The binder covers a stretch of the target where an exposed β-strand runs between helices, offering backbone groups for hydrogen bonding and nonpolar side chains on either side. The target is a PucR C-terminal helix-turn-helix domain-containing protein from Candidatus Atribacteria bacterium CG2_30_33_13, and the sequence shown may be just one domain of it.

Target sequence: MGDKIKNTISQRMKFKVTIGIGEYHEGIRGLNKSFKEATQALDVGSRLLGAGDIYHVDNLGIGRLLTEIKDESQKEFIEKTIYSTKGNKEKKINEFLLETLQGFFDNNLSITKTAKALFMHRNTLLYRLGKIRKITGLDPKKFDDAVQLRVALKMKIYQDGEKIK

Starting minibinder, 67 residues: GRPPPAFVIQLEGDPEVISLEQDPEEEEEVEETEEERLARYERYKDEIVEIFEENGITVKAAEVLPL

Predicted complex (target, then binder):
Amino acid sequence: MGDKIKNTISQRMKFKVTIGIGEYHEGIRGLNKSFKEATQALDVGSRLLGAGDIYHVDNLGIGRLLTEIKDESQKEFIEKTIYSTKGNKEKKINEFLLETLQGFFDNNLSITKTAKALFMHRNTLLYRLGKIRKITGLDPKKFDDAVQLRVALKMKIYQDGEKIK
Amino acid sequence: GRPPPAFVIQLEGDPEVISLEQDPEEEEEVEETEEERLARYERYKDEIVEIFEENGITVKAAEVLPL
């Protein structure tokens, strides 16, 4: 259903649109609440998943929680989790390691699937995950640590995304 | 589950008219007033709402985000 509508819009409009959809709410203030939810869906969806699609507020998953956390708190968590390991000198994870980490998460923490998806040898992937562990103090292969890294990475993508005007 | 939701729409580019700048003999530019731009955005909104309604989805209200 959503794909059919998205395709029709693309054909008739000749340009991309991003659409956020809220829920129905009763009462005089229900429409306003629905618009706020639609705006959240558009903001989160476009920043995390990309422009040009239709996003329902109910389908944002953990992404909706990001709109309820203060920007300053998100930035602090990103900094402490990815960019600082408690040392006096900052070691910064580079974009290449972040892409590796994202690929690892996208492939369900599978070494084999990730190595294939990123077009690298298994040993190279293990080396890079080891570097991420040394920099962050968190082991991407350990579930509890991966959860922290995954949340921080989603927050980074969200904060780096362009805000709706 | 019957009631329609609210929609918010962001336009991801406006196809209005950069191709004319590739012809150096046509230097005339047409500047759109803000009122004309808003009317154009309203037409885009109406067309999008129509597409949803053609597919059986009622739209309670829709708003195109300002630039």
């Amino acid at each position: 259903m959503g794909d059919k509508i998205k395709n029709t819009i693309s054909q008739r409009m000749k340009f991309k649109v991003t659409i956020g959809i809220g829920e129905y709410h009763e009462g005089i203030r229900g429409l306003n609440k629905s618009f706020k939810e639609a705006t959240q869906a558009l903001d989160v969806g476009s920043r995390l998943l990309g422009a040009g699609d239709i996003y329902h507020v109910d389908n944002l998953g953990i992404g909706r929680l990001l709109t309820e956390i203060k920007d300053e708190s998100q930035k602090e968590f990103i900094e402490k989790t990815i960019y600082s390991t408690k040392g006096n000198k900052e070691k910064k994870i580079n974009e290449f390691l972040l892409e590796t980490l994202q690929g690892f998460f996208d492939n369900n923490l599978s070494i084999t699937k990730t190595a294939k998806a990123l077009f690298m040898h298994r040993n190279t992937l293990l080396y890079r995950l080891g570097k991420i562990r040394k920099i962050t103090g968190l082991d991407p292969k350990k579930f509890d640590d991966a959860v922290q890294l995954r949340v921080a990475l989603k927050m980074k993508i969200y904060q780096d995304g362009e805000k709706i005007k | 589950g019957r009631p329609p939701p609210a929609f918010v729409i962001q336009l991801e580019g406006d196809p209005e008219v950069i191709s004319l700048e590739q012809d150096p003999e046509e230097e005339e530019e047409v500047e759109e007033t803000e009122e004309e731009r808003l009317a154009r955005y309203e037409r885009y909104k109406d067309e999008i709402v129509e597409i949803f309604e053609e597919n059986g989805i009622t739209v309670k209200a829709a708003e195109v985000l300002p630039l």

Every structure here is a model, and every effect on binding is a prediction rather than a measurement.

The binder's first strand pairs with the target's Thr18, Gly20 and Gly22. Its helix lies against the target's Ile5 to Met13, and its second strand meets the target's Phe35. Each variant is built on the incumbent, the best design so far, and compared with it. All substitutions are in the binder.

## Variant 1: positions 11, 47 and 60

With glutamine in place of Leu11, tyrosine in place of Glu47 and arginine in place of Lys60, the binder is predicted to bind much worse. No reliable pose emerges. Leu11 rests on the target's Phe15 in the incumbent, and a polar amide may be a poor partner for that ring.

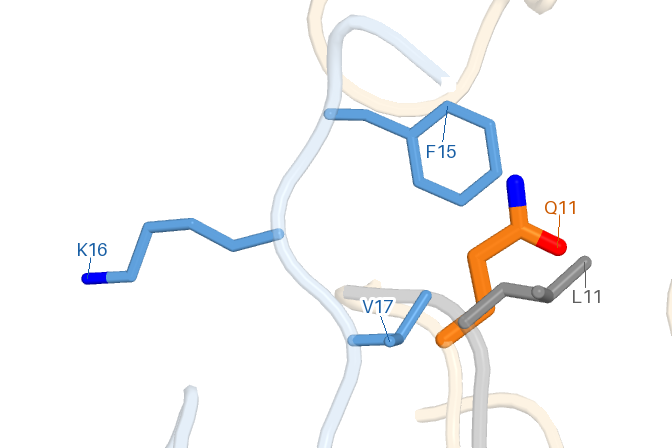
Glutamine in place of Leu11 near target Phe15, Lys16 and Val17, with the old side chain gray, the new one orange and the target's residues blue. Throughout, dashed lines are the polar contacts of just the one model drawn; a bond that most other predictions lack is treated as absent in the text.

## Variant 2: positions 6, 7, 8 and 47

Phenylalanine in place of Ala6, leucine in place of Phe7, alanine in place of Val8 and arginine in place of Glu47 are predicted to impair binding severely. The complex has no dependable arrangement. The strand changes alter the core of the pairing, where Phe7 covers target Ile19 and Ile21, and Val8 meets target Phe35, Ala38 and Leu42.

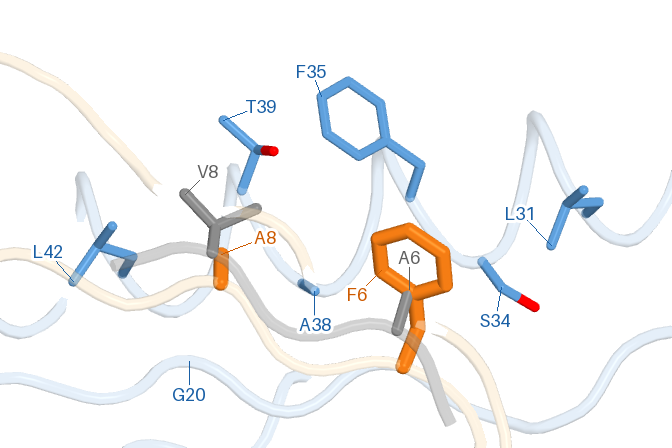
Phenylalanine in place of Ala6 and alanine in place of Val8, with target Ser34, Phe35, Ala38 and Leu42.

## Variant 3: positions 6, 47, 48 and 62

The next variant has glutamate in place of Ala6, arginine in place of Glu47, valine in place of Ile48 and glycine in place of Ala62. The modelled interface deteriorates sharply, leaving the binder's position uncertain. Ala6 sits against target Ser34 and Phe35, where burying a charge could be costly.

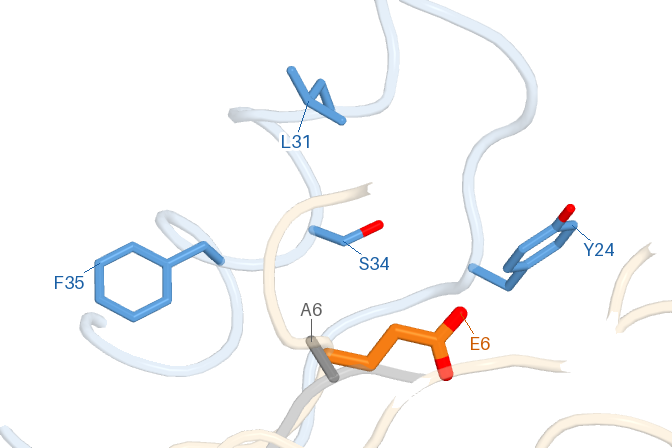
Glutamate in place of Ala6, with target Tyr24, Leu31, Ser34 and Phe35.

## Variant 4: positions 48, 51 and 55

Glutamine in place of Ile48, phenylalanine in place of Ile51 and histidine in place of Asn55 give a design predicted to bind far worse. It finds no convincing fit. In the incumbent's helix, Ile48 touches target Met13 and Val17, while Ile51 meets target Thr8, Ile9 and Arg12. Added polarity and bulk may both disturb this face.

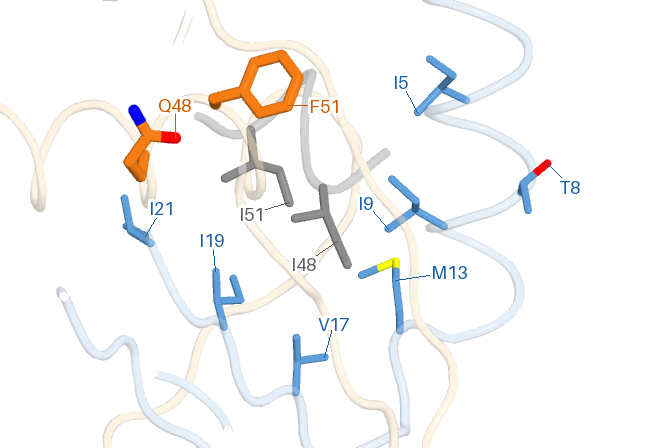
Glutamine in place of Ile48 and phenylalanine in place of Ile51, with target Thr8, Ile9, Met13 and Val17.

## Variant 5: positions 6, 48 and 63

Serine in place of Ala6, glutamate in place of Ile48 and valine in place of Glu63 are predicted to impair binding greatly. The docking is unresolved, but one plausible cost is a carboxylate where Ile48 lay on the target's nonpolar Met13 and Val17.

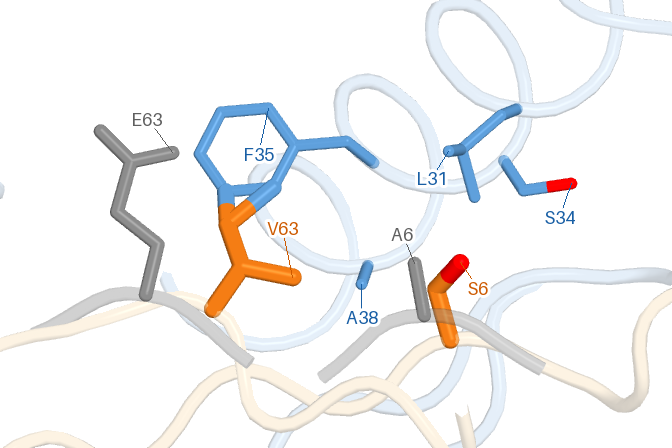
Serine in place of Ala6 and valine in place of Glu63, with target Ser34 and Phe35.

## Variant 6: positions 3, 44, 61 and 66

With valine in place of Pro3, alanine in place of Tyr44, isoleucine in place of Ala61 and glutamate in place of Pro66, the modelled interface deteriorates badly. The incumbent has Pro3 on target Tyr24, Tyr44 on target Met13 and Phe15, and Ala61 on target Leu31 and Phe35. Without a trustworthy new pose, the cause stays open.

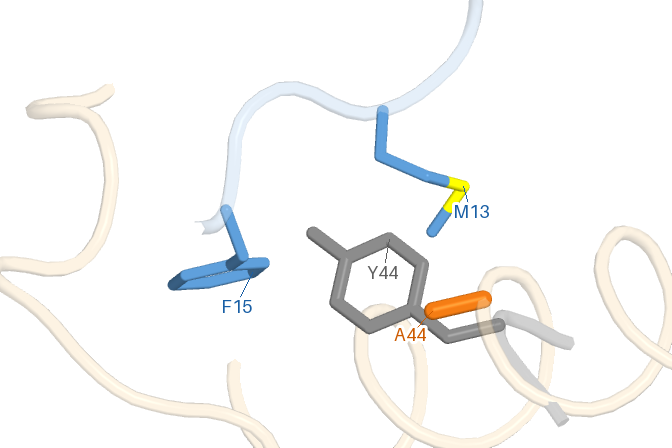
Alanine in place of Tyr44, with target Met13 and Phe15.

## Variant 7: positions 6, 11 and 52

A binder with glutamate in place of Ala6, lysine in place of Leu11 and tryptophan in place of Phe52 is predicted to bind much worse. It cannot be placed with confidence. Charges arrive at formerly nonpolar contacts, and tryptophan may be too large for the space Phe52 fills beside target Ile5 and Ile19.

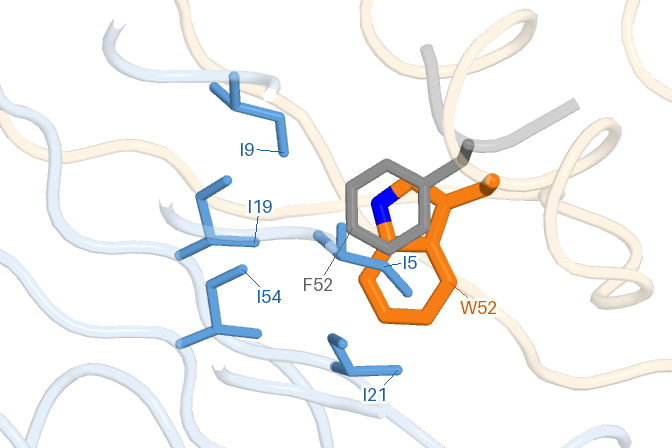
Tryptophan in place of Phe52, with target Ile5, Ile9, Ile19 and Ile54.

## Variant 8: positions 3, 8 and 9

Isoleucine in place of Pro3, arginine in place of Val8 and threonine in place of Ile9 are predicted to impair binding heavily. No clear binding mode survives. Arginine seems ill suited to Val8's hydrophobic niche, and threonine offers target Ile19 less nonpolar surface than the binder's Ile9 did.

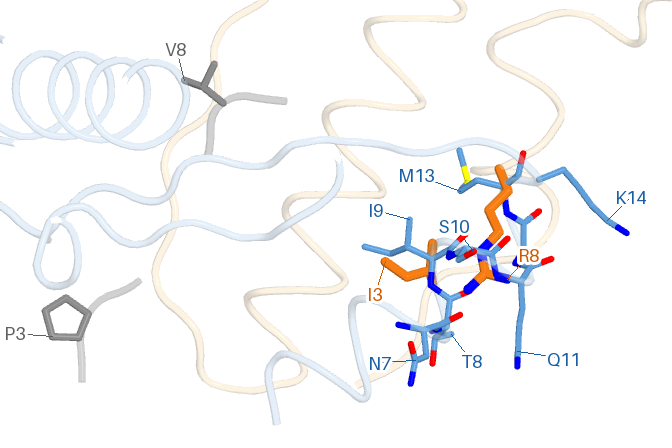
Arginine in place of Val8 and isoleucine in place of Pro3, laid onto the incumbent's pose, with target residues Asn7 to Lys14.

## Variant 9: positions 8, 55 and 61

Given alanine in place of Val8, glutamine in place of Asn55 and glycine in place of Ala61, the modelled interface deteriorates steeply. The pose becomes unreliable. Val8 and Ala61 both touch target Phe35, so shrinking them together probably leaves that ring poorly covered.

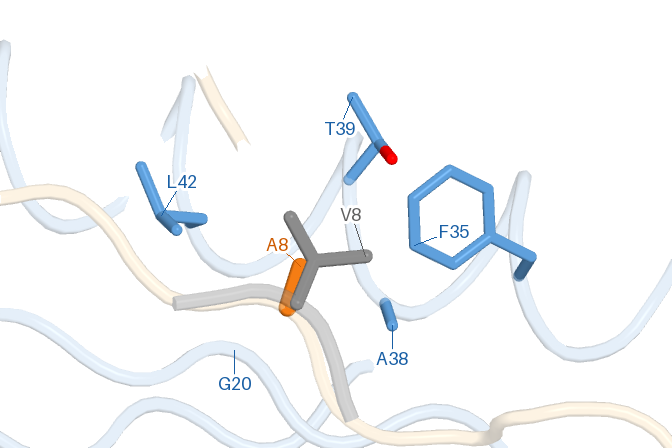
Alanine in place of Val8, with target Phe35, Ala38, Thr39 and Leu42.

## Variant 10: positions 3, 48 and 61

This variant carries isoleucine in place of Pro3, valine in place of Ile48 and serine in place of Ala61, and is predicted to bind far worse. Its placement is in doubt. Valine may reach less well toward target Met13 and Val17, while serine brings a hydroxyl to a nonpolar spot by target Leu31 and Phe35.

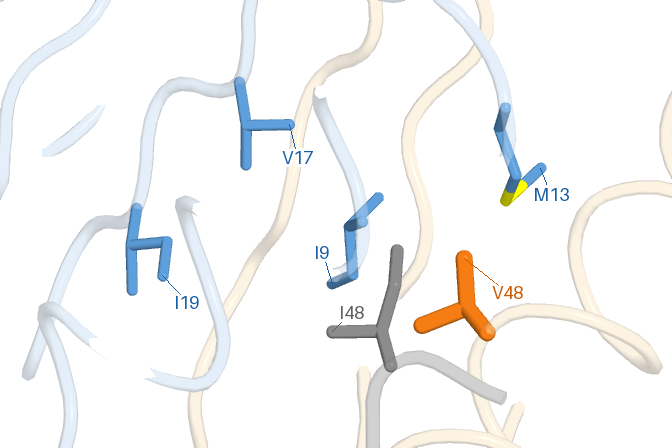
Valine in place of Ile48, with target Ile9, Met13, Val17 and Ile19.

## Variant 11: positions 9, 10 and 12

Threonine in place of Ile9, asparagine in place of Gln10 and glycine in place of Glu12 are predicted to impair binding drastically. The model settles on no firm complex. Gln10 and Glu12 normally pair with the backbone of target Thr18 and Lys16, and because asparagine and glycine favor strands less, this end of the pairing may fray.

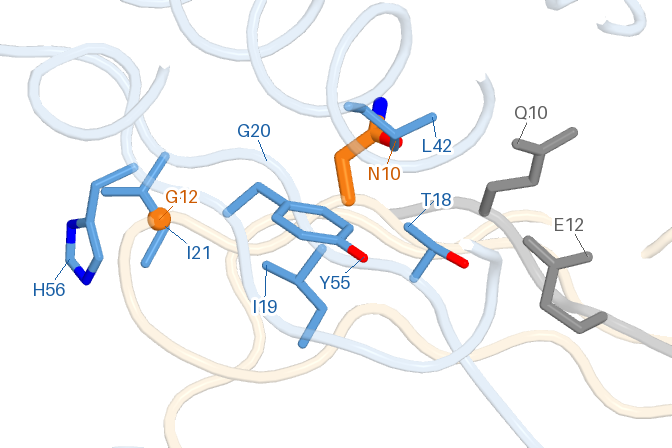
Asparagine in place of Gln10 and glycine in place of Glu12, laid onto the incumbent's pose, with target Thr18, Ile19, Gly20 and Leu42.

## Variant 12: positions 12, 15 and 44

With tryptophan in place of Glu12, valine in place of Pro15 and valine in place of Tyr44, the binder is predicted to bind worse. It also docks differently. Trp12 keeps none of Glu12's contacts, and Val44 only grazes target Met13 and Phe15. Position 15 leaves target Phe15 to pair with the backbone of target Gly22, formerly Ala6's partner. Proline lacks a backbone NH, so removing it may permit this competing pairing.

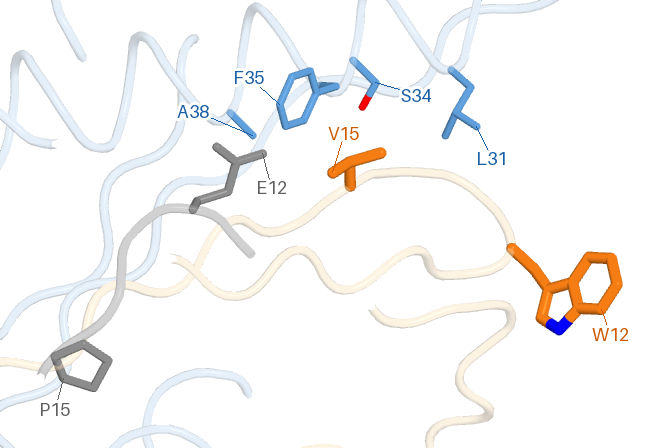
Valine in place of Pro15 and tryptophan in place of Glu12, with the incumbent laid onto the new pose beside target Leu31, Ser34 and Phe35.

## Variant 13: positions 4, 47, 63 and 67

Alanine in place of Pro4, alanine in place of Glu47, aspartate in place of Glu63 and isoleucine in place of Leu67 make the modelled interface deteriorate severely. No credible pose remains. Shorter side chains could forfeit Glu47's contact with target Met13 and Glu63's with target Phe35, though this hardly explains so large an effect.

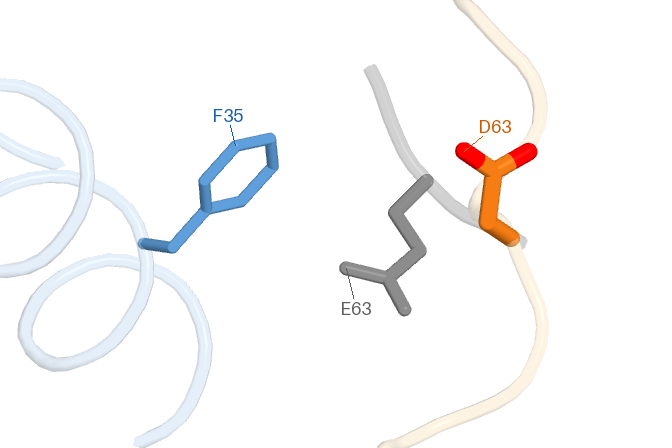
Aspartate in place of Glu63, laid onto the incumbent's pose, with target Phe35.

## Variant 14: positions 5, 6 and 63

Lysine in place of Pro5, isoleucine in place of Ala6 and arginine in place of Glu63 are predicted to improve binding greatly. All three carry forward in the new incumbent.

Lys5 keeps the contact with target Ile21 and adds a salt bridge to target Glu23. Ile6 gives up a hydrogen bond to target Ser34, but retains the pairing with target Gly22 and touches target Tyr24, Ser34 and Phe35. Arg63 lies on target Phe35, as glutamate did. Nearby, Pro4 takes over from Pro3 against target Tyr24 and gains a backbone hydrogen bond there.

The pairing thus grows longer, plausibly helped by losing Pro5 and gaining a strand-favoring isoleucine. No single substitution can be given the credit.

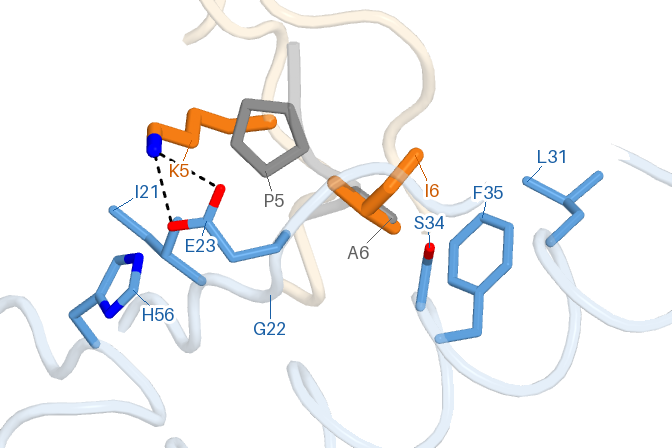
Lysine in place of Pro5 and isoleucine in place of Ala6, with target Ile21, Glu23, Ser34 and Phe35.

## Variant 15: positions 8, 55 and 61

With serine in place of Val8, tyrosine in place of Asn55 and phenylalanine in place of Ala61, the design is predicted to bind much worse. Ser8 holds the backbone pairing and hydrogen-bonds to target Thr39, but loses valine's contacts with target Phe35 and Leu42. Phe61 stays on target Phe35, and Tyr55 newly reaches target Met1, Lys4 and Thr8. Those peripheral gains apparently cannot repay lost packing at the center.

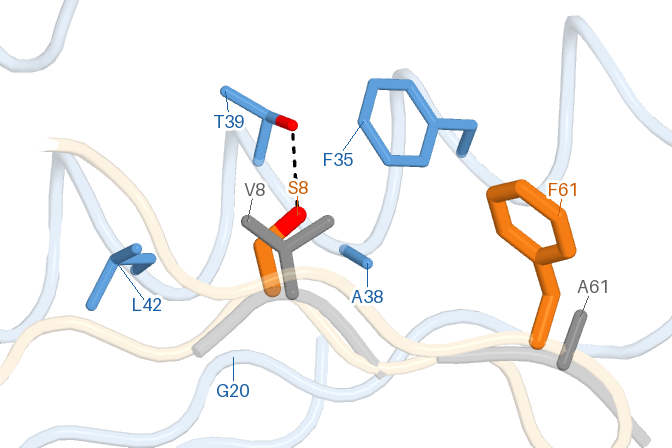
Serine in place of Val8 and phenylalanine in place of Ala61, with target Phe35, Ala38, Thr39 and Leu42.

## Variant 16: positions 10, 15, 48 and 55

Serine in place of Gln10, tyrosine in place of Pro15, valine in place of Ile48 and leucine in place of Asn55 are predicted to impair binding sharply. Val48 and Leu55 still touch the target's first helix, but the pose shifts. Ser10 loses Gln10's contacts with target Thr18 and Leu42, while Tyr15 pairs with target Gly22. This echoes variant 12 and suggests that Pro15 guards the strand register.

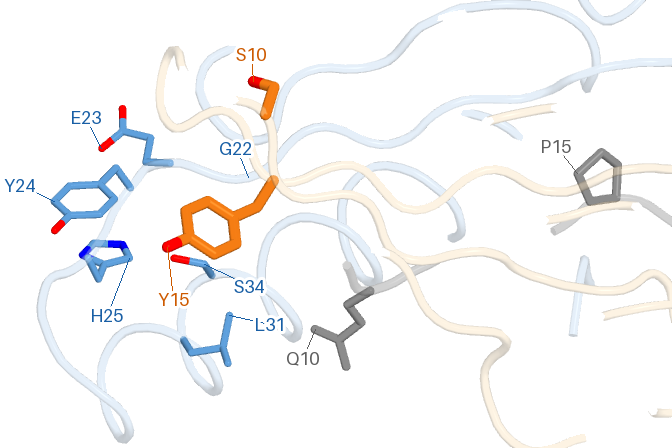
Tyrosine in place of Pro15 and serine in place of Gln10, with the incumbent laid onto the new pose beside target Gly22, Tyr24, Leu31 and Ser34.

## Variant 17: positions 11, 13, 16 and 26

With phenylalanine in place of Leu11, glutamate in place of Gly13, proline in place of Glu16 and valine in place of Glu26, the modelled interface improves. This becomes the incumbent, with all four substitutions kept.

Phe11 touches target Phe15 and Val17, as leucine did, but offers an aromatic face. Glu13 and Pro16 now settle against target Phe15 too, and the unchanged Glu12 regains contacts with target Lys16, Val17 and Thr18. Val26 makes no lasting contact. Fuller enclosure of the target's ring is a likely reason for the gain.

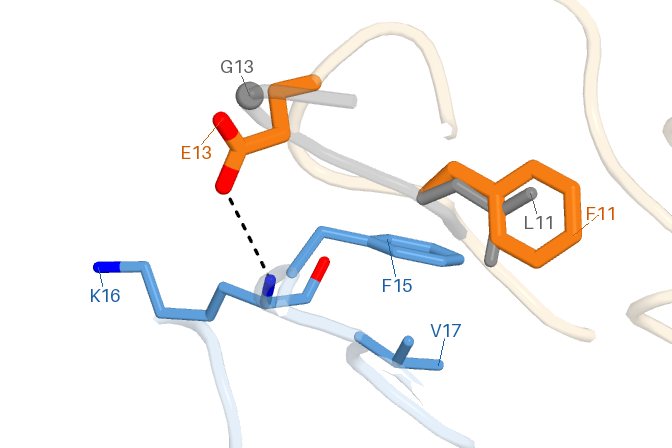
Phenylalanine in place of Leu11 and glutamate in place of Gly13, with target Phe15, Lys16 and Val17.

## Variant 18: positions 13, 44 and 67

Glutamine in place of Glu13, alanine in place of Tyr44 and tyrosine in place of Leu67 leave predicted binding essentially unchanged, so the incumbent stays. Gln13 remains on target Phe15 and adds a hydrogen bond to the backbone of target Lys16. Ala44 keeps target Phe15 but loses Met13, Tyr67 has no stable partner, and Leu65 slips off target Leu42 and Ile164. Gains and losses may cancel, and Tyr44's ring seems dispensable in this setting.

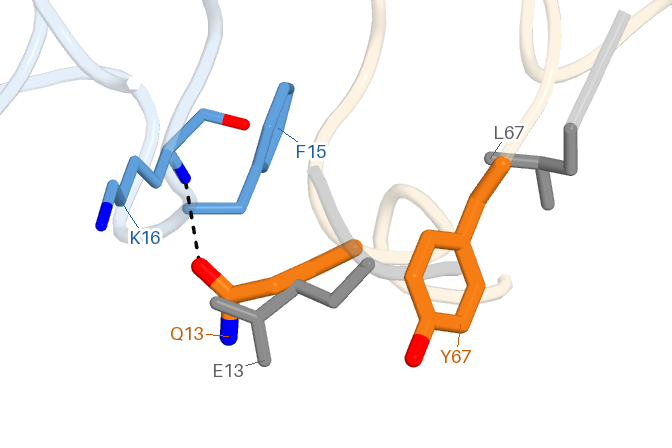
Glutamine in place of Glu13 and tyrosine in place of Leu67, with target Phe15 and Lys16.

## Variant 19: positions 5, 8, 11 and 67

A variant with arginine in place of Lys5, leucine in place of Val8, glutamate in place of Phe11 and valine in place of Leu67 is predicted to bind far worse. Arg5 loses the salt bridge to target Glu23 despite keeping the charge. Leu8 no longer touches target Leu42, Glu11 loses target Val17, and Val67 sits clear of the target. The damage is probably spread along the strand.

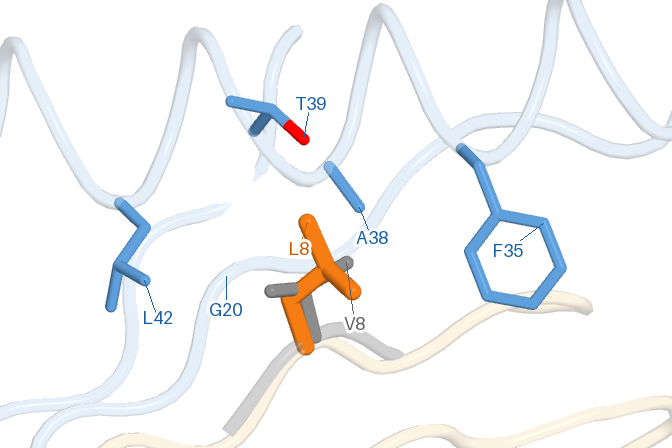
Leucine in place of Val8, with target Phe35, Ala38, Thr39 and Leu42.

## What the target asks of a binder

The best design is variant 17, which includes the substitutions of variant 14. It is predicted to bind far better than the start, with a confidently modelled interface.

Final sequence: GRPPKIFVIQFEEDPPVISLEQDPEVEEEVEETEEERLARYERYKDEIVEIFEENGITVKAARVLPL

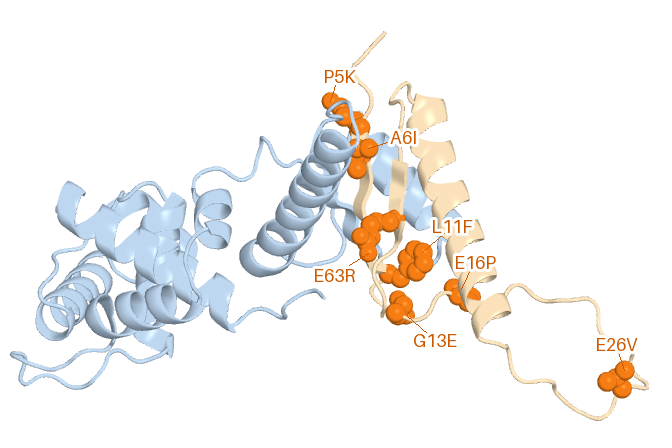
The final complex, with the target pale blue, the binder pale orange and side chains that differ from the start as orange spheres.

Substitutions always came in groups, so preferences at single positions are inferences. Above all, the predictions favor a long backbone pairing, in which binder residues 4, 6, 8, 10 and 12 meet target Tyr24, Gly22, Gly20, Thr18 and Lys16.

Along that strand, they favor lysine at position 5 for target Glu23, and branched, nonpolar Ile6 and Val8 against the target helix bearing Phe35. Every variant that replaced Val8 is predicted to bind much worse, whether the new residue was smaller or larger. On the opposite face, Phe7 and Ile9 cover target Ile19, and a hydrophobic residue at position 11, phenylalanine in the best design, joins the following loop around target Phe15.

In the binder's helix, the models favor keeping nonpolar Ile48, Ile51 and Phe52 against the target's first helix and strand, with Glu54 forming a salt bridge to target Arg12. Ala61 and Arg63 help cover target Phe35. They disfavor polar or charged residues at binder positions 6, 8, 11 and 48, and the loss of Pro15, which appears to keep the strand in register.